How can an antibody grip a surface where charged side chains, oily patches and exposed backbone lie side by side? Each needs a different partner, and burying a polar group without one costs energy. That is the problem posed by this site on an HTH cro/C1-type domain-containing protein from Comamonadaceae.

Target, possibly one domain of the protein: MKAAEWIDKVKAARGWETDYKVAKELGITRNAISNFRGGRSQTMDEGTALKVAHALGIEPAGIIIDQVAERSKDEGLRTALHKAAAGLGLYIM

Starting antibody variable domains: VH: QVQLVQSGAEVKKPGASVKVSCKASGYTSTFYLIHWVRQAPGQGLEWMGETHMITSLTTYNEKFKGKATMTRDTSTSTAYMELSSLRSEDTAVYYCTIHDYKRRALVYWGQGTLVTVSS VL: DIVMTQTPLSLSVTPGQPASISCRSSQSLDDPVIGGGVEWYLQKPGQSPKLLIYKVSNRDSGVPDRFSGSGSGTDFTLKISRVEAEDVGVYYCFQGQVGRPTFGQGTKLEIK

In silico complex, binder last:
């Protein structure tokens, strides 16, 4: 999943209605979220992924693996990483 | 083998403060949340807030903002909840509980701390 | 805020008979990526709450197989196939998936 999609899940899960609120609660910059939405950054770094995982109450390794899969150009690697993420409870298509 | 041990019962006068502790032992992951849950006498369970033990990310139920302050000390694996400006309606049992990331549930619970506020 | 509504609020059951507790959420709790997340807790008299069911239908370790959970969307059910004396207490449904985590009102189970 793209970083912006993960931010949308955090908004839904926490009831944080604005990107400003998400940035404040996660302790990340509003510019980082703007970059995710504008496509300038397609994925989160490990620090941001950890904060998103904590806000969602899910295994951090699953989001980190998903973000590596998102950056991968090799379809075999993407499939293997999505399978590993499913083993951690993330069902990403 | 996982245990959450809370500080003992407290009797306080209106206007005082109380700090409840919750020490976790035997939990093998460092990535978990401590939740605080209130139960007034004869009442149901009410979620108060959560603190992440590593990142200190803290989220409060809006009802308890300004009333409760949730902190932690990672070196002792201890979470704290301070209640300020106590009133008689703050009389309750206060539980700490671990949100387990594998089950995504409140798996381990402390024994509860009774806080009684009376004149 | 998500409201979790339990019915009934009180239940009196003859030992060996089945029991069923309904929990309805004010919004759907389905999530195709991270899965559904309704939990059931039992608080026995004088004790802390204890997890029975997580992720709608999974029994926690040590929970007897007479307990089962089911449901999706906004409608969830806890069933006890044969009630025993040790099952007395207050049952809570809970969601921590959407917005502020919320408990249902509780259902008190008593033996006739």
């Amino acid at each position: 999943m793209k970083a912006a999609e993960w931010i949308d899940k955090v908004k839904a899960a926490r009831g944080w209605e604005t990107d400003y609120k998400v940035a404040k609660e996660l302790g990340i910059t509003r510019n980082a979220i703007s970059n995710f939405r504008g496509g300038r950054s397609q994925t989160m770094d490990e620090g941001t992924a950890l904060k998103v995982a904590h806000a969602l109450g899910i295994e951090p390794a699953g989001i980190i693996i998903d973000q590596v899969a998102e950056r991968s150009k090799d379809e075999g690697l993407r499939t293997a990483l999505h399978k590993a993420a499913a083993g951690l409870g993330l069902y990403i298509m | 083998q996982v245990q959450l041990v809370q500080s003992g019962a407290e009797v306080k006068k209106p206007g005082a403060s109380v700090k409840v502790s919750c020490k976790a032992s035997g939990y093998t992951s460092t990535f978990y949340l401590i939740h605080w849950v209130r139960q007034a006498p004869g009442q149901g369970l009410e979620w108060m807030g959560e603190t992440h033990m590593i990142t200190s990310l803290t989220t409060y139920n809006e009802k308890f903002k300004g009333k409760a302050t949730m902190t932690r000390d990672t070196s002792t694996s201890t979470a704290y909840m301070e209640l300020s400006s106590l009133r008689s309606e703050d009389t309750a049992v206060y539980y700490c509980t671990i949100h387990d990331y594998k089950r995504r549930a409140l798996v381990y619970w402390g024994q509860g701390t009774l806080v009684t506020v009376s004149s | 805020d998500i409201v979790m509504t339990q019915t009934p609020l009180s239940l009196s059951v003859t030992p060996g008979q089945p029991a069923s507790i309904s929990c309805r959420s004010s919004q759907s709790l389905d999530d195709p990526v991270i899965g559904g997340g309704v939990e059931w807790y039992l608080q026995k008299p004088g004790q802390s709450p204890k997890l029975l069911i997580y992720k709608v239908s999974n029994r926690d370790s040590g929970v007897p197989d007479r307990f089962s959970g089911s449901g999706s969307g906004t409608d969830f059910t806890l069933k006890i196939s044969r009630v025993e004396a040790e099952d007395v207490g207050v049952y809570y449904c809970f969601q921590g998936q959407v917005g502020r985590p919320t408990f249902g009102q509780g259902t008190k189970l008593e033996i006739k």

All structures and binding effects here are computed, not measured. Numbering runs sequentially along each chain. Antibody residues are labelled heavy or light, and all others belong to the target. Each variant is built on the running best and compared with it.

## Heavy T55F, light G36I and G99F

What happens when heavy T55F, light G36I and light G99F add hydrophobic bulk?

Result: Predicted binding is stronger, and this variant becomes the running best. Heavy Thr55 only grazes target His54, whereas phenylalanine lies against Leu50, Lys51 and His54. Light Phe99 adds contact with Arg14 and Gly15, and its backbone hydrogen bond shifts from Ala13 to Ala12. Light 36 makes no lasting contact either way. The rings plausibly bury more surface, but no substitution is isolated.

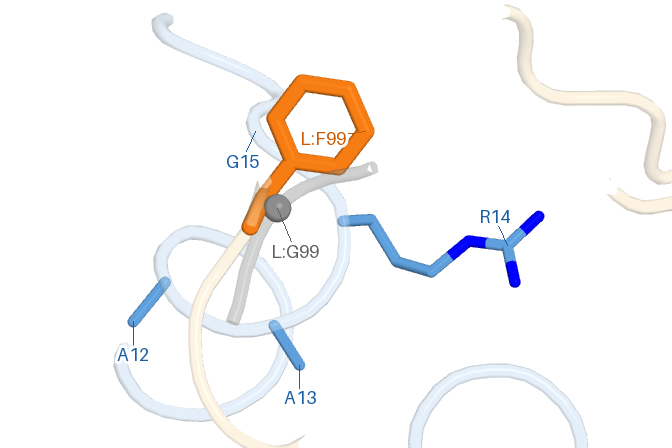
Light G99F beside target Ala12, Ala13, Arg14 and Gly15, with the old side chain gray, the new one orange and target residues blue. These views use one predicted model apiece and draw its polar contacts as dashes; some don't hold up in repeat predictions, and the text doesn't count them.

## Heavy H99Y

How does heavy H99Y, in CDR-H3, affect the interface?

Result: Predicted binding is much weaker. Like histidine, tyrosine rests on target Gly57 and hydrogen-bonds to its backbone. Elsewhere, light Ile34 loses Trp6 and Leu90, though the preserved local contacts leave the size of the drop unexplained.

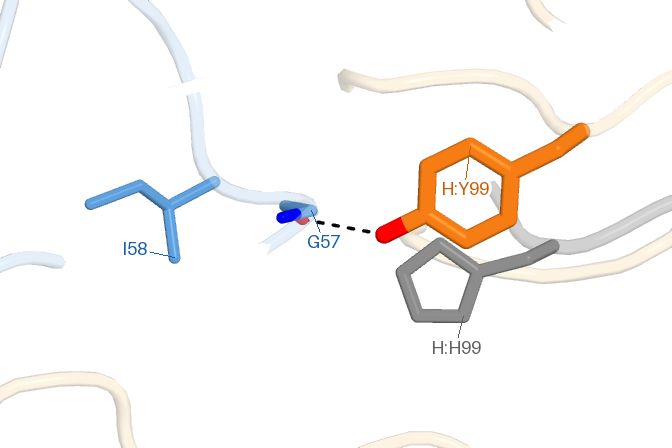
Heavy H99Y near target Gly57 and Ile58.

## Light D31T

What follows when light D31T removes a negative charge from CDR-L1?

Result: Predicted binding is greatly reduced. Light Asp31 forms a salt bridge with target Lys9, which neutral threonine cannot replace. The variant has no reliably modelled pose, so blaming the lost charge pair remains an inference.

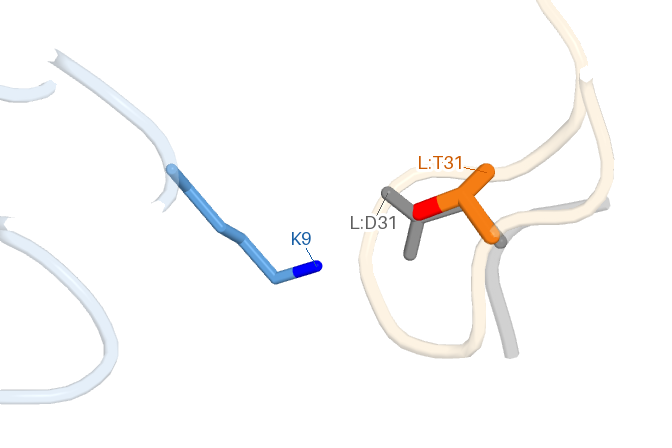
Light D31T near target Lys9, with the variant laid onto the earlier design's pose.

## Heavy S56R, light D31R and P32W

How do heavy S56R, light D31R and light P32W fare together?

Result: Predicted binding is weaker. Light Trp32 reaches target Met1 and Lys9, where proline merely brushes Tyr91, but light Arg31 gives up the Lys9 salt bridge and may repel that lysine. Heavy 56 stays disengaged. Heavy Phe31 also loses Leu50, and light Val33 loses Lys9.

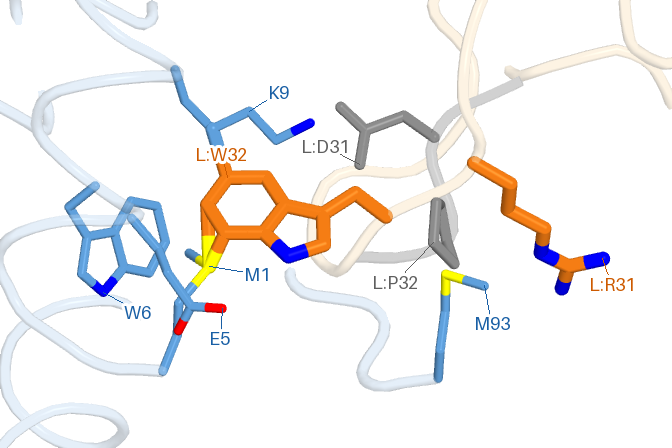
Light P32W and D31R near target Met1, Trp6 and Lys9.

## Heavy R104H

What does heavy R104H change in CDR-H3?

Result: Predicted binding is essentially unchanged, and the running best stays. Histidine keeps arginine's contact with target Ile58 and adds a hydrogen bond to the Gly57 backbone. Meanwhile heavy Phe31 loses Leu50 and light Ile34 loses Leu90, which may cancel the gain.

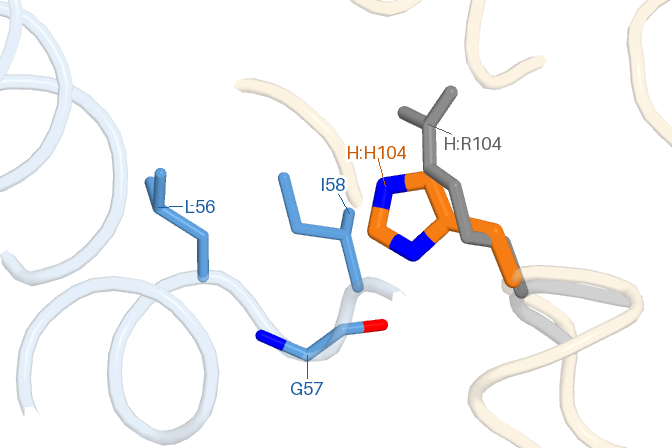
Heavy R104H beside target Gly57 and Ile58.

## Heavy H99Y, light R100P

What if heavy H99Y comes with light R100P?

Result: Predicted binding is improved, and both substitutions are carried forward. Heavy Tyr99 preserves the interactions with target Gly57, while light Ile34 loses Leu90 and light Phe99 loses Gly15. Since H99Y alone fares poorly, R100P makes the difference in this pairing. Neither arginine nor proline steadily touches the target, so the effect is probably indirect, perhaps through a stiffer CDR-L3.

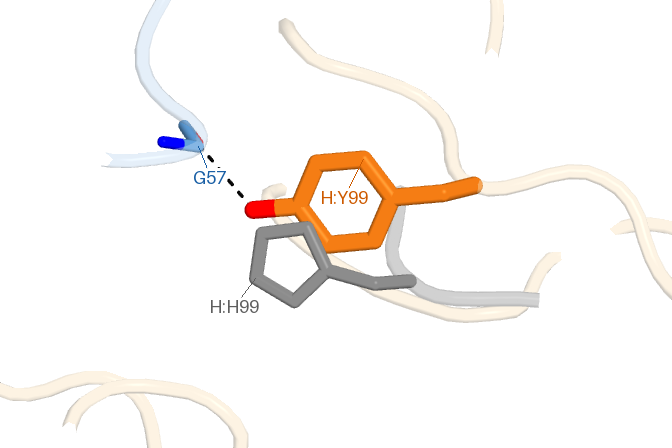
Heavy H99Y beside target Gly57.

## Light P32G and V33F

How does CDR-L1 respond to light P32G and V33F?

Result: Predicted binding is far weaker. Light Phe33 still covers target Met1, Trp6 and Lys9 and adds Ile92, but lacks valine's backbone hydrogen bond to Tyr91. Glycine drops proline's faint contacts and may loosen the loop. Farther off, heavy Glu50 loses its Arg14 salt bridge, heavy His52 loses His54 and heavy Arg104 loses Ile58.

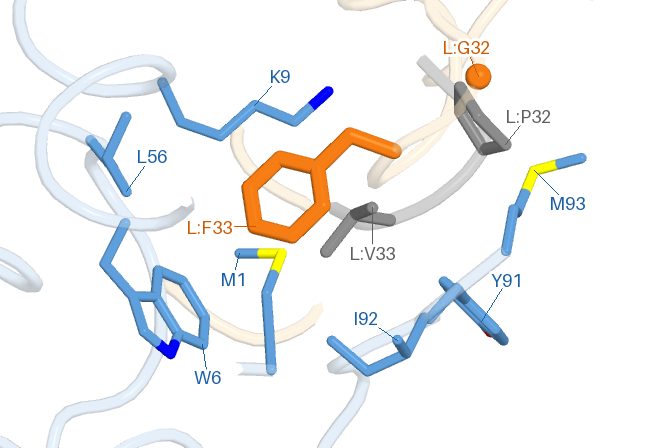
Light V33F and P32G near target Met1, Trp6, Lys9, Tyr91 and Ile92.

## Heavy L57F, light F99I

What comes of pairing heavy L57F with light F99I?

Result: Predicted binding is reduced. Heavy Leu57 sits against target His54, whereas phenylalanine only skims Glu25 and Lys51. Light Ile99 retains both the Arg14 contact and the backbone hydrogen bond, which in the running best goes to Ala13. The visible loss is at heavy 57, but either substitution could contribute.

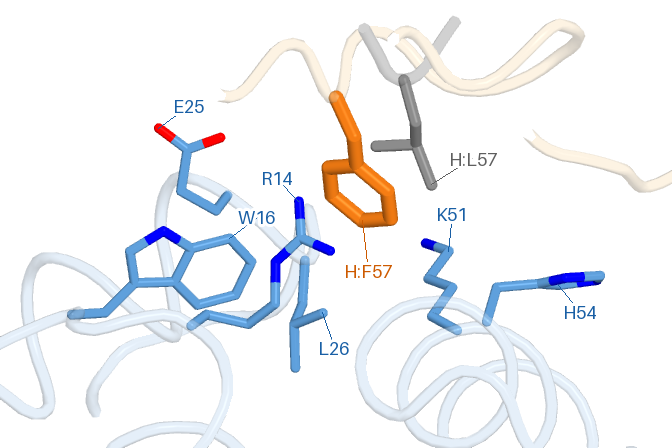
Heavy L57F near target Glu25, Lys51 and His54.

## Heavy L33I

Does moving a side-chain branch, as heavy L33I does in CDR-H1, matter?

Result: Predicted binding is much stronger, making this the running best. Leucine touches target His54, yet isoleucine has no steady target contact. Instead, heavy Phe31 gains His54 and heavy Phe55 gains Leu26 and Lys51, while heavy Leu57 loses His54 and heavy Arg104 loses its hold on Ile58. The altered shape may let the neighbouring rings settle more snugly.

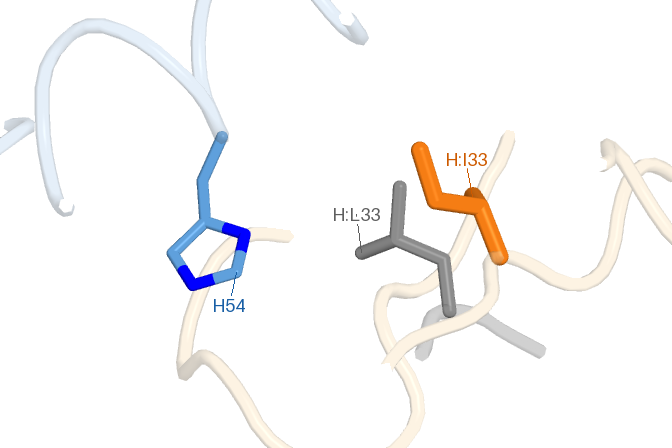
Heavy L33I near target His54.

## Heavy F55T, light F99G

What happens when heavy F55T and light F99G restore two starting residues?

Result: The pair leaves predicted binding weaker. Heavy Thr55 keeps target His54 but misses Leu26 and Lys51. Light Gly99 hydrogen-bonds through its backbone to Ala12 and Ala13 but cannot cover Arg14, and light Val33 loses Trp6. This suggests that at least one of the rings provides useful packing.

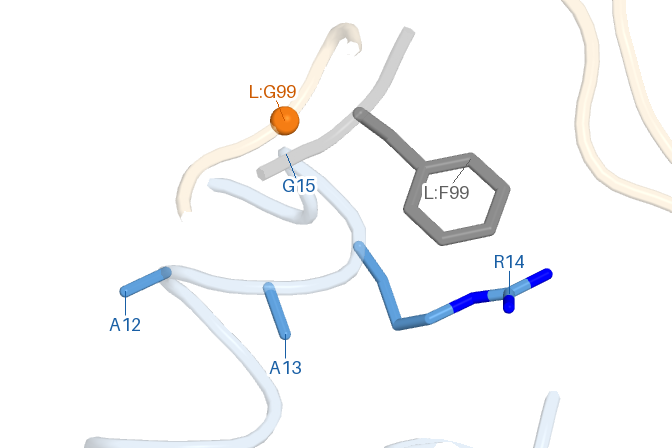
Light F99G beside target Ala12, Ala13 and Arg14.

## Heavy K102I and R104K, light Q97E

How do heavy K102I, heavy R104K and light Q97E act together?

Result: Predicted binding is sharply reduced. In the running best, heavy Lys102 lies against target Glu59, heavy Arg104 grazes Gly57 and Ile58, and light Gln97 grazes Ala13. Removing a positive charge beside a glutamate could hurt, but the variant's placement is too uncertain to identify a cause.

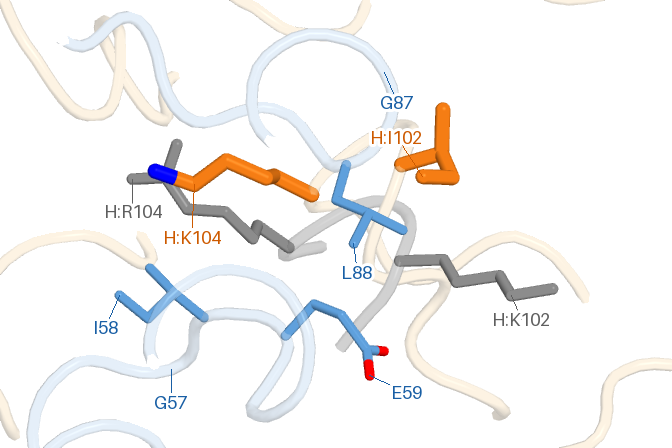
Heavy R104K and K102I near target Gly57, Ile58 and Glu59.

## Heavy F31H and T59Y, light F99L

What is the effect of heavy F31H, heavy T59Y and light F99L?

Result: Predicted binding is much weaker. The more polar heavy His31 abandons target Leu50 and His54. Heavy Tyr59 trades threonine's hydrogen bond to Arg14 for packing on Arg14, Trp16 and His54, while light Leu99 keeps phenylalanine's contacts. Heavy Ile33 and heavy Leu57 pick up His54, but heavy Phe55 slips from Leu26, Lys51 and His54 onto Leu50. The new packing apparently fails to compensate.

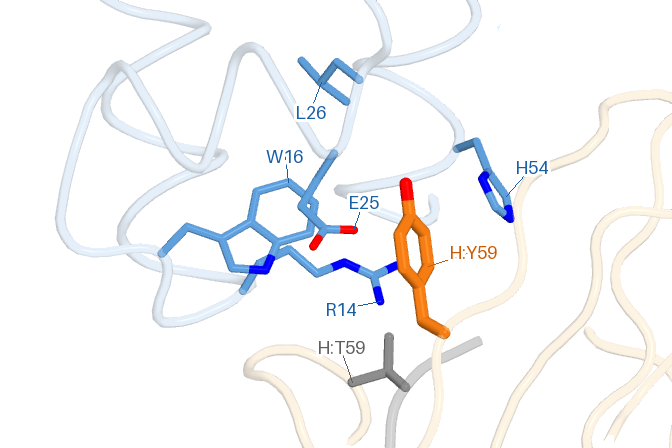
Heavy T59Y near target Arg14, Trp16 and His54.

## Heavy F55I, light D31S

Where do the smaller side chains of heavy F55I and light D31S lead?

Result: They reduce predicted binding. Heavy Ile55 touches target His54 but not Leu26 or Lys51, suggesting that hydrophobicity without the ring's reach is insufficient. Light Ser31 forfeits the Lys9 salt bridge, and heavy Leu57 loses Trp16. Either substitution could be responsible.

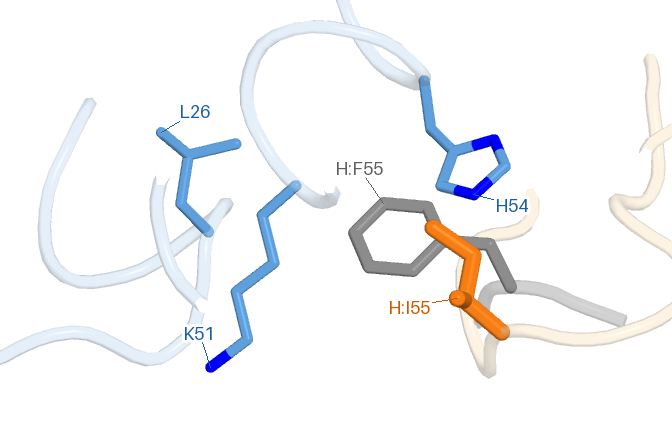
Heavy F55I near target Leu26, Lys51 and His54.

## Light P32L and V33F

What happens when light V33F is combined with light P32L?

Result: Predicted binding is greatly reduced. Light Leu32, like proline, has only glancing contact. Light Phe33 exchanges target Lys9 for Asp66, and its backbone hydrogen bond moves from Tyr91 to Ile92. Heavy Phe31 loses Leu50 and heavy Phe55 loses Leu26. The ring may displace the loop, but both V33F variants also remove the proline.

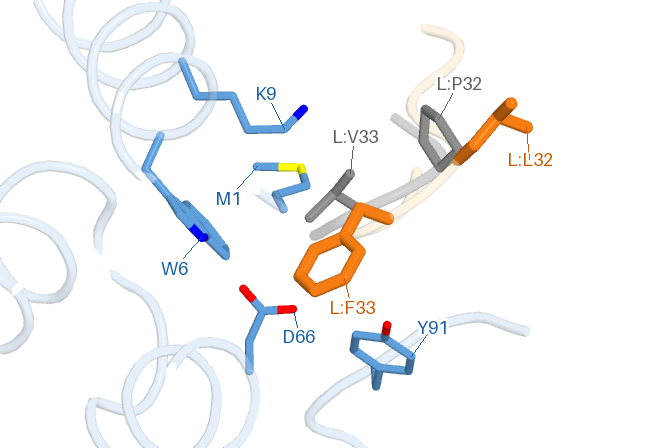
Light V33F and P32L near target Met1, Trp6, Lys9, Asp66 and Tyr91.

## Heavy F55S and R104Y, light V33K

How does the interface take heavy F55S, heavy R104Y and light V33K?

Result: Predicted binding is far weaker. No dependable pose emerges, so the new contacts are unknown. Serine removes the ring that covers target Leu26, Lys51 and His54, while lysine brings positive charge to valine's largely nonpolar niche beside Lys9. Both are plausible liabilities, and tyrosine's effect at lightly engaged heavy 104 cannot be separated from them.

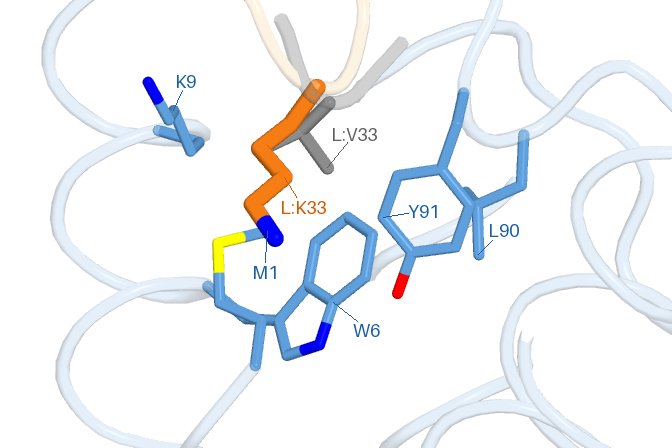
Light V33K near target Met1, Trp6, Lys9 and Tyr91.

## Heavy F55K and Y99N

What happens when heavy F55K and Y99N replace rings with polar side chains?

Result: A large reduction in predicted binding follows. Heavy Lys55 exchanges phenylalanine's packing for a hydrogen bond to the target Glu25 backbone, and heavy Asn99 lets go of Gly57. Heavy Leu57 gains Glu25 and light Pro32 gains Met93, but heavy Phe31 loses Leu50, and heavy Tyr101 loses Ile58 and its hydrogen bond to His54. The new bond seems a poor substitute.

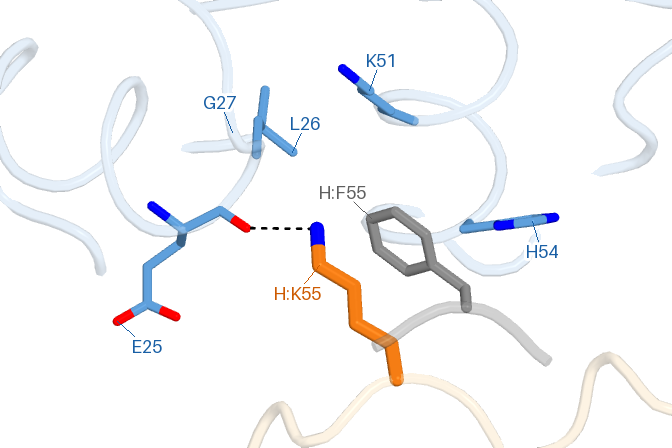
Heavy F55K near target Glu25, Leu26, Lys51 and His54.

## Heavy Y99R

How does heavy Y99R fare on its own?

Result: Predicted binding is much weaker. Arginine can donate hydrogen bonds, yet it keeps neither tyrosine's bond nor its packing with target Gly57. Heavy Phe55 trades Leu26 for Leu50 and heavy Leu57 loses Trp16, while heavy Arg104 gains Ile58. Together with the asparagine variant, this suggests that a ring helps position the donor.

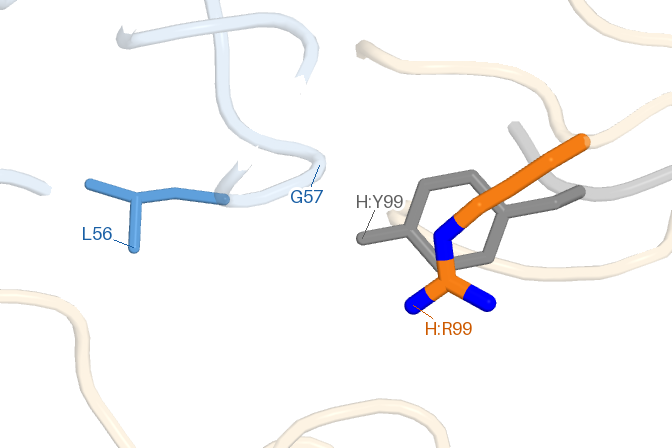
Heavy Y99R near target Leu56 and Gly57.

## What does this target want from a binder?

The overall best carries heavy L33I, T55F and H99Y with light G36I, G99F and R100P. Its predicted binding is much stronger than the starting design's, and its interface is modelled confidently.

Final design: VH: QVQLVQSGAEVKKPGASVKVSCKASGYTSTFYIIHWVRQAPGQGLEWMGETHMIFSLTTYNEKFKGKATMTRDTSTSTAYMELSSLRSEDTAVYYCTIYDYKRRALVYWGQGTLVTVSS VL: DIVMTQTPLSLSVTPGQPASISCRSSQSLDDPVIGIGVEWYLQKPGQSPKLLIYKVSNRDSGVPDRFSGSGSGTDFTLKISRVEAEDVGVYYCFQGQVFPPTFGQGTKLEIK

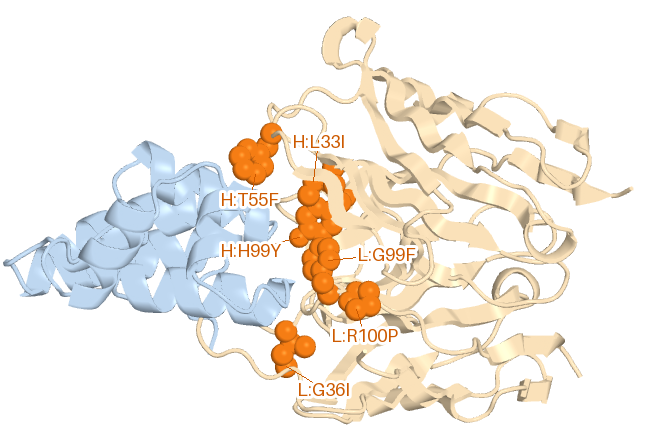
The final complex, with the target pale blue, the binder pale orange and side chains that differ from the start as orange spheres.

The predictions favor aromatic cover for the target helices: phenylalanine at heavy 31 against Leu50 and His54, and at heavy 55 against Leu26, Lys51 and His54, with isoleucine at heavy 33 apparently helping indirectly. They favor a hydrogen-bonding ring at heavy 99 facing Gly57, with tyrosine preferred only alongside light Pro100. Heavy Tyr101 spans His54 and the adjoining loop, and heavy Lys102 meets Glu59.

The modelled interface also pairs acids with the target's bases, light Asp31 with Lys9 and heavy Glu50 with Arg14, although only the first is tested directly. Heavy Thr59 hydrogen-bonds to Arg14, and light Phe99 packs against it. Compact, nonpolar light Val33, following Pro32, fits among Met1, Trp6 and Lys9 while bonding to the Tyr91 backbone.

The predictions discourage removing the acid at light 31, replacing the rings at heavy 55 or 99 with small or charged side chains, and putting bulk or charge at light 33. Much of that evidence comes from combined substitutions, so it supports the overall pattern more firmly than any single choice.